# Minibinder changes at an arginine-rich loop of CTP synthase

A lone tryptophan sits on a strand beside a loop of prolines and arginines at this site on Bifidobacterium CTP synthase. The binding outcomes and structures described here come from computation, not measurement.

Target sequence, possibly a single domain: MSENGGESLARAVMIEAGFEVPQLQRVFVDPRNPREWYRVDFVWAFPGGYTVVAEYDGMAKYVNPTMTGRRTIQAVVNQQSERERKLYAWGVSKIVRIGYDDVVRRQPLIDKLDDAGIPRGV

Starting binder, 93 residues: SLSEERIRELVERFIRNPDAETVEDILRELGLEPDLPEEVVVAFFQNFLDLLRRDKDPEAIRAFRNYLRELAEENGVDVSDVDEFVDELVSRA

Predicted starting complex, target first:
């Protein structure tokens, strides 16, 4: 599943489950270096500064490489860890990783967003 | 070159309503063309204001000033307007 396809399906699950509508494609920037920034898929910003980021990550496409791909997988994991460390430093409170199974099975994504405290109407 | 009064007016607008249009107006009046995507520069301004309201972090103030000074130098604009804008913003936030 493409990154755009998984992102769209995740959004559909959020809508169908009644979660509060996120901001889409929001930029977070380093207050000490404007050349350091990331665009994230989904953001909920609440009064009091509690900010949740959720991103669709098709990591499954990285687990099936050759022997040389082991370094490529490690580089991707390191880059994701660095991305998340920076997002936390820039004011993010919680980061939700949305995988392929989360969007296909739906309930795991719902559980993750509930655990993150994202309100939903019934 | 901008008057002290005009700089104060821009700062007050930004503090009151830190939206993209206000940031764009500030950049235009200071004569600055950003070398980063517009949404990144807007977020940088907004994040700076948020930080000033919580804690006047000297490193963040220096970074904000340095970026605007770099833009001023690249555009052939006097850095005094940038410095006055930053000083006023830090003072009033």
């Amino acid at each position: 599943m493409s990154e755009n396809g998984g992102e769209s399906l995740a959004r559909a699950v959020m809508i169908e489950a009644g979660f509060e509508v996120p901001q889409l494609q929001r930029v977070f920037v380093d207050p000490r270096n404007p050349r350091e920034w990331y665009r994230v898929d989904f953001v909920w910003a609440f009064p009091g500064g509690y900010t949740v980021v959720a991103e669709y990550d098709g990591m499954a496409k990285y687990v099936n490489p050759t022997m040389t791909g082991r370094r490529t997988i490690q580089a991707v994991v390191n880059q994701q860890s660095e991305r998340e460390r920076k997002l936390y430093a820039w004011g993010v409170s919680k980061i939700v990783r949305i995988g392929y199974d989360d969007v296909v099975r739906r309930q795991p994504l719902i559980d993750k967003l509930d655990d993150a405290g994202i309100p939903r109407g019934v | 070159s901008l008057s002290e009064e005009r700089i104060r007016e821009l700062v007050e607008r930004f503090i009151r309503n830190p939206d993209a249009e206000t940031v764009e107006d500030i950049l235009r009046e200071l004569g600055l063309e950003p070398d980063l995507p517009e949404e990144v520069v807007v977020a940088f301004f907004q994040n700076f204001l948020d930080l000033l309201r919580r804690d006047k972090d000297p490193e963040a103030i220096r970074a904000f000033r340095n970026y605007l000074r770099e833009l001023a130098e690249e555009n052939g604009v006097d850095v005094s307007d940038v410095d006055e804008f930053v000083d006023e913003l830090v003072s009033r936030a």

The target presents that tryptophan, Trp37, with Val27, Val29 and Arg39 on its strands, while Pro31, Arg32, Pro34 and Arg35 lie in the loop. The binder meets them with helices 3 and 4 and the loop before helix 3. Every changed residue belongs to the binder.

## E5R+L51R

Glu5 in helix 1 has no lasting target contact, and Leu51 in helix 3 grazes target Pro31. These changes leave predicted binding about as it is, so the starting design stays. Arg5 makes no steady contact either, while Arg51 brings positive charge near target Arg32 at no evident net cost.

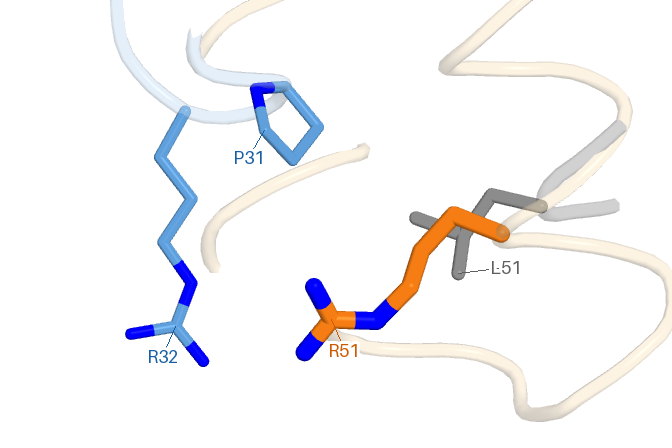
L51R near target Pro31 and Arg32, with the old side chain gray, the new one orange and target residues blue. These views use one predicted model apiece and draw its polar contacts as dashes; the text goes by what most predictions agree on, which may be fewer bonds.

## E39V+Y67W

Glu39 in helix 3 lies against target Val27 and forms a salt bridge with Arg39; Tyr67 in helix 4 rests on target Pro34. This variant's computed affinity roughly matches the start's, and it is not adopted. Both packing contacts survive, and binder Phe44 reaches target Arg32. The lost salt bridge may be dispensable or offset by packing.

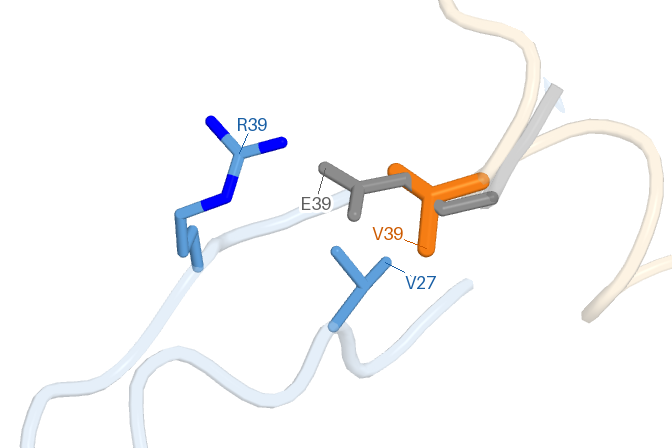
E39V with target Val27 and Arg39.

## N47W+Y67W

Asn47 in helix 3 hydrogen-bonds to the backbone of target Val29, and Tyr67 touches target Pro34. Carrying both tryptophans, the modelled complex appears far less stable than the start, with no reliable placement of the binder. Since Trp67 was tolerated alongside E39V, crowding by Trp47 is the likelier cause.

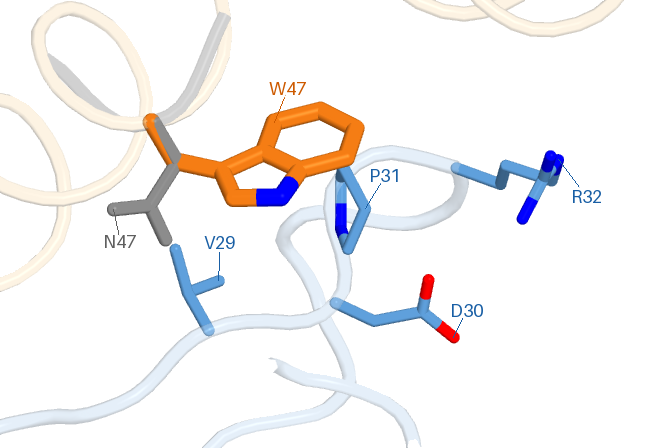
N47W laid onto the earlier design's pose, beside target Val29 to Arg32.

## E39D+F44P

Glu39 contacts target Val27 and Arg39, while Phe44 in helix 3 covers target Val29, Pro31 and Pro34. The variant is a much weaker predicted binder than the start, and its position is uncertain. Proline removes the aromatic ring and probably disrupts the helix, though the shorter Asp39 may contribute.

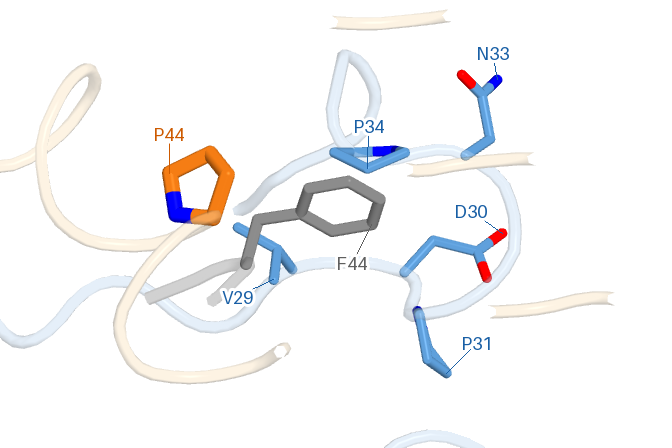
F44P with target Val29, Pro31 and Pro34.

## L36H+V40I

Loop residue Leu36 leans on target Pro34 and Arg35, and Val40 in helix 3 on target Val29 and Trp37. The pair is expected to weaken binding greatly. No dependable pose emerges; polar histidine or bulkier isoleucine could each upset a snug hydrophobic fit.

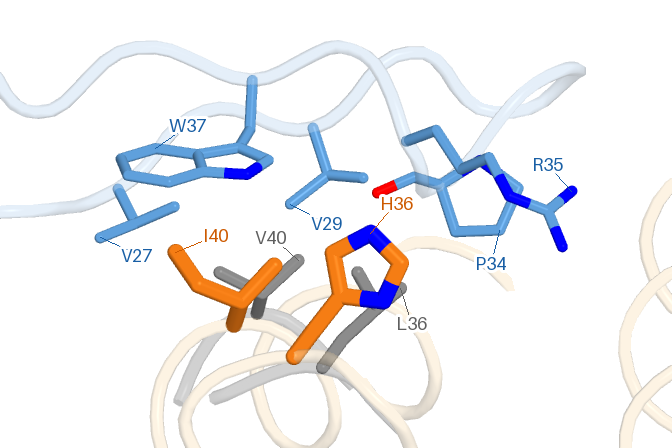
L36H+V40I among target Val29, Pro34, Arg35 and Trp37.

## D35A+F44Y

Loop residue Asp35 forms a salt bridge with target Arg35, and Phe44 covers target Val29, Pro31 and Pro34. Together the changes weaken predicted binding. Tyr44 keeps that packing and adds a hydrogen bond to the Pro31 backbone, but Ala35 loses contact. The missing salt bridge may be responsible, as may the cost of burying a hydroxyl.

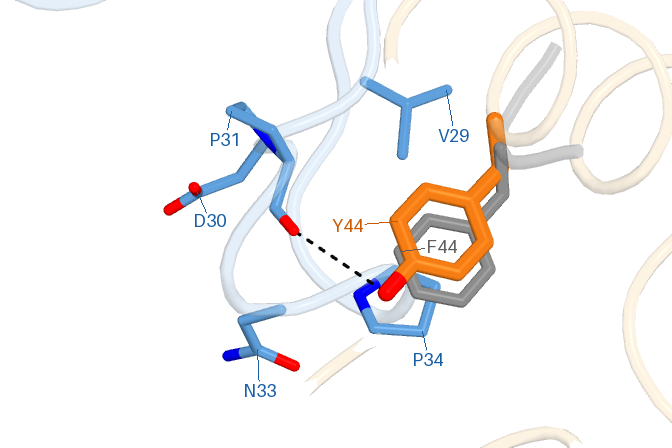
F44Y with target Val29, Pro31 and Pro34.

## D19T+A63G

Asp19, in a loop, has no persistent target contact, while Ala63 in helix 4 sits against target Arg32. Computed affinity rises over the start, making this the best design so far, and both changes carry forward. Thr19 makes no steady contact and Gly63 only brushes Arg32, but binder Phe44 now reaches target Arg32 and Asn33. Removing the methyl may let the loop settle closer, although D19T could act indirectly.

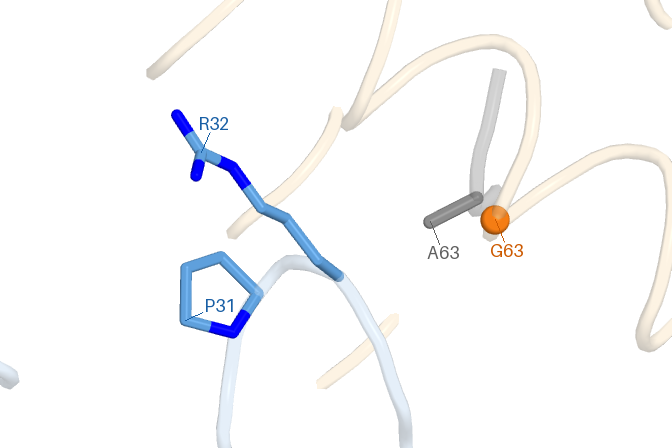
A63G beside target Pro31 and Arg32.

## E24R+L51R

Glu24 in helix 2 makes no regular target contact, and Leu51 now rests on target Pro31. With both arginines, the modelled complex appears far less stable than the best design so far. Arg24 finds no partner and Arg51 approaches target Arg32. Binder Val40 loses target Val27, and Phe44 loses Arg32 and Asn33. L51R was tolerated earlier, so repulsion may matter more in this fit, or E24R may add a penalty.

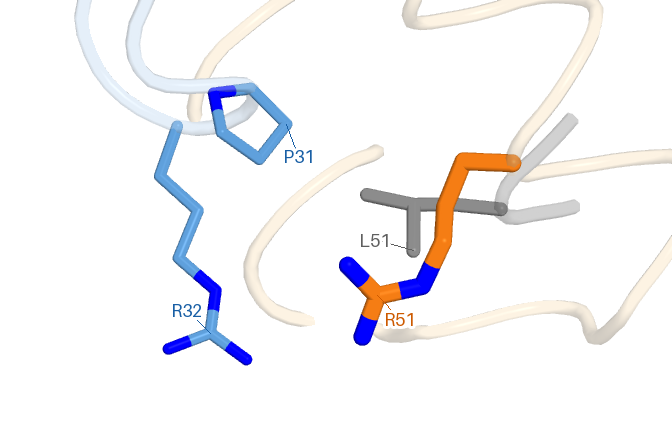
L51R near target Pro31 and Arg32.

## V40F+A43V

In helix 3, Val40 touches target Val27, Val29 and Trp37, and Ala43 touches Val29. This variant is predicted to bind much more weakly than the best design so far and has no trustworthy pose. Both side chains grow, suggesting little spare room against the target's strands.

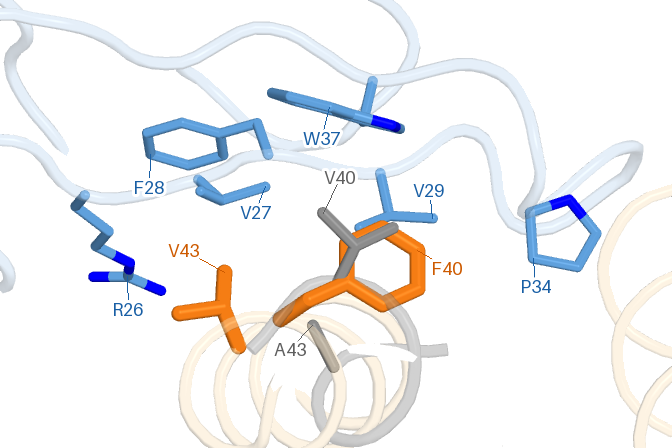
V40F+A43V facing target Val27, Val29 and Trp37.

## F44A+E59L

Phe44 spans target Val29 and Pro31 through Pro34, while Glu59 in helix 4 lies along target Arg32. These changes are expected to weaken binding. Leu59 still meets Arg32, but Ala44 retains only Pro34, and binder Val40 loses both target valines. The missing ring plausibly loosens the whole hydrophobic patch.

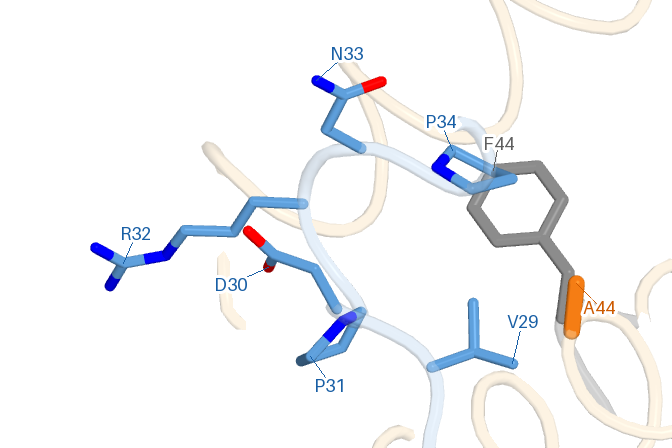
F44A with target Val29 and Pro31 through Pro34.

## L51M+G63R

Leu51 contacts target Pro31, and Gly63 skims target Arg32. The changes sharply reduce predicted binding. Met51 has no steady contact, while Arg63 presses against Arg32. Bulk and like charge at position 63 probably hurt, as may the lost proline contact.

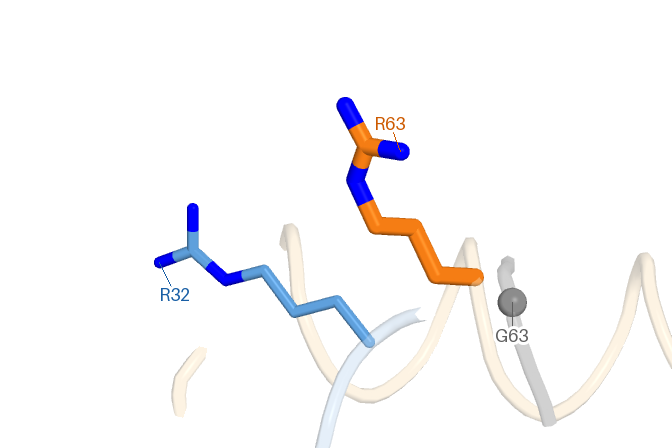
G63R beside target Arg32.

## E59D+Y67F

Glu59 lies along target Arg32, and Tyr67 against target Pro34 and Arg35. Computed affinity falls far below that of the best design so far. Asp59 gains a salt bridge with Arg32, while Phe67 keeps only Pro34. The tyrosine hydroxyl may help hold Arg35, but the contacts do not readily explain so large a drop.

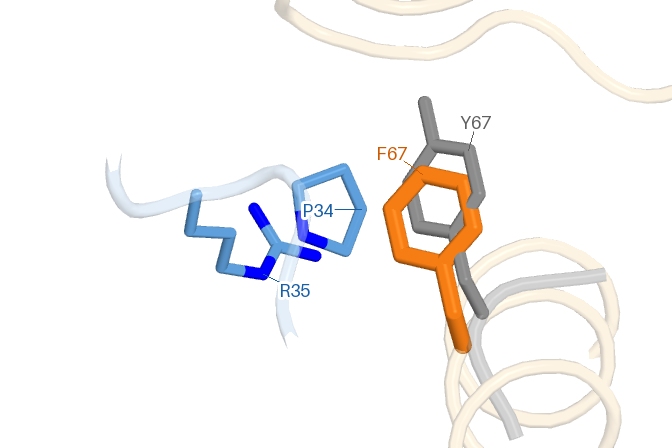
Y67F with target Pro34 and Arg35.

## D35F+E70R

Asp35 and helix 4's Glu70 both form salt bridges with target Arg35. With both replaced, the modelled complex appears much less stable and cannot be placed with confidence. Arg35 loses its acidic partners and would face another arginine, a likely source of repulsion.

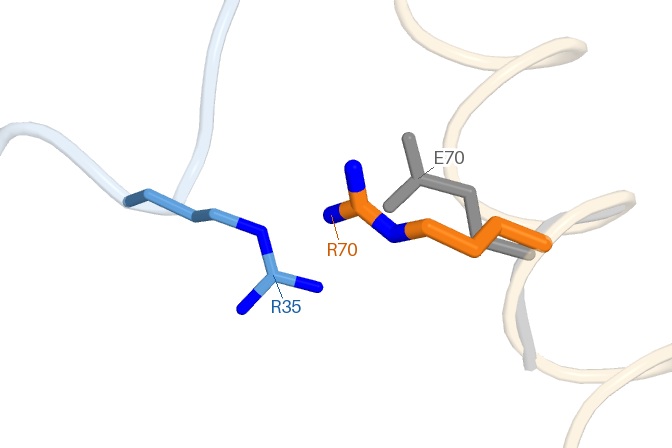
E70R laid onto the earlier design's pose, near target Arg35.

## N47A+F64A

Asn47 hydrogen-bonds to the target Val29 backbone, and Phe64 in helix 4 has no stable target contact. The variant is a stronger predicted binder and becomes the best design so far, carrying both alanines forward. Ala47 settles on target Pro31, and Ala64 lightly touches Pro31 and Arg32. Binder Val40 loses target Val29, and Phe44 loses Arg32 and Asn33. Smaller side chains may accommodate the loop better, though neither change can be credited alone.

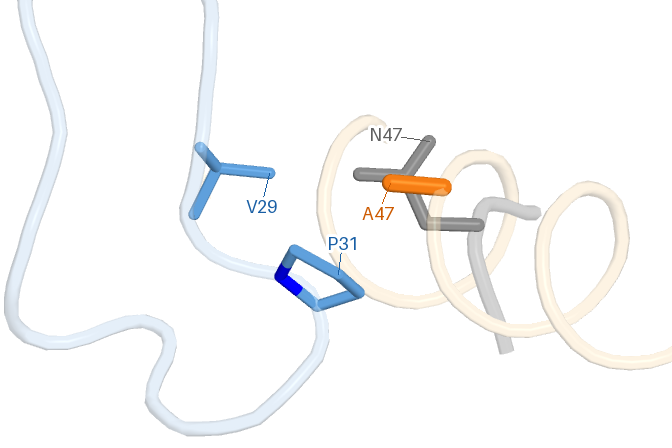
N47A beside target Val29 and Pro31.

## L51R+E59D

Leu51 rests on target Pro31, and Glu59 now only grazes target Arg32. The pair is expected to weaken binding severely, and no convincing pose remains. Each change has appeared in another poorly scoring pair, so either could contribute, perhaps by disturbing the fit around Arg32.

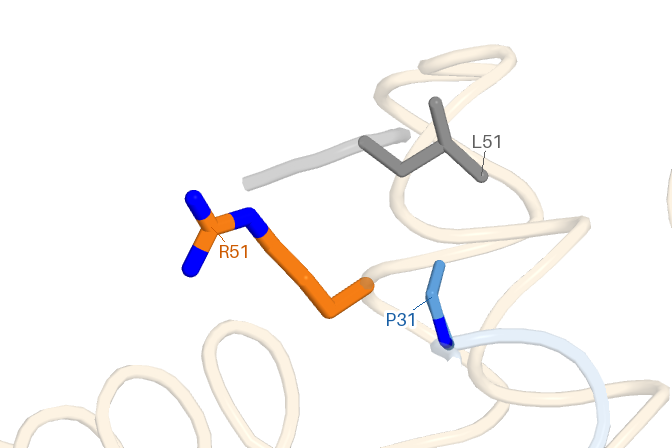
L51R laid onto the earlier design's pose, near target Pro31.

## F44P+A47W

Phe44 covers target Val29, Pro31 and Pro34, and Ala47 meets Pro31. These changes greatly weaken predicted binding and leave the binder's placement unresolved. As in earlier designs, proline probably distorts helix 3, and tryptophan may crowd the target loop.

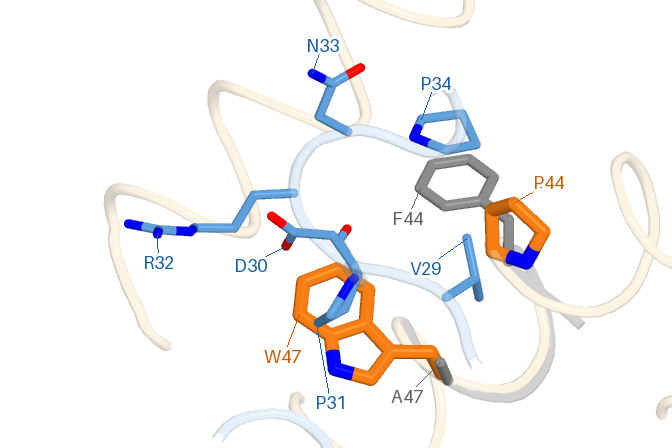
F44P+A47W laid onto the earlier design's pose, along target Val29 to Pro34.

## A60V+V77A

Ala60 in helix 4 touches target Arg32, while loop residue Val77 has no consistent target contact. Computed affinity is about level with the best design so far, which stays. Val60 adds a contact with target Pro31, and Ala77 makes no steady contact. Position 60 seems to accept modest extra bulk without clear benefit.

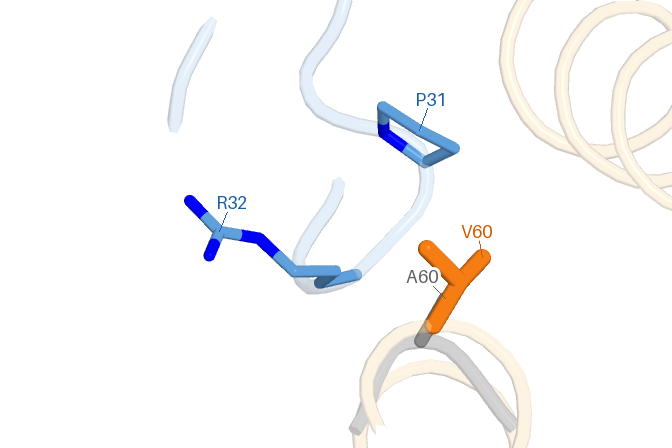
A60V beside target Pro31 and Arg32.

## The final design

The best design overall carries D19T+N47A+A63G+F64A. It is predicted to bind far better than the start, with a confidently modelled interface.

Final sequence: SLSEERIRELVERFIRNPTAETVEDILRELGLEPDLPEEVVVAFFQAFLDLLRRDKDPEAIRGARNYLRELAEENGVDVSDVDEFVDELVSRA

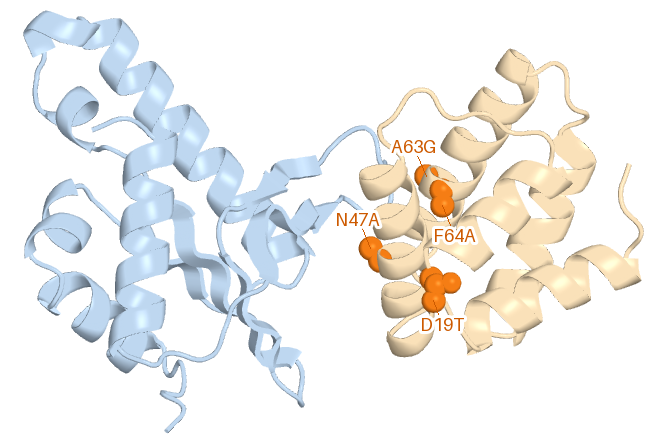
The whole final complex, with the target pale blue, the binder pale orange and side chains that differ from the start as orange spheres.

## What this target wants

The predictions favor a close hydrophobic fit along helix 3: binder Phe44 over target Val29, Pro31 and Pro34, with compact Val40 and Ala43 against the strands. Binder Leu36 and Tyr67 cover target Pro34 and Arg35, Pro37 meets target Trp37, and Leu51 meets target Pro31.

They also favor acidic residues at binder positions 35 and 70 to pair with target Arg35; the salt bridge from binder Glu39 seems more negotiable. Around target Pro31 and Arg32, the preferred designs have small side chains at binder positions 47, 63 and 64, even at the cost of a hydrogen bond.

Avoid proline or alanine at binder position 44, added bulk at 40, 43 or 47, and positive charge facing the target's arginines. Because the changes come in pairs, these single-position preferences remain inferences.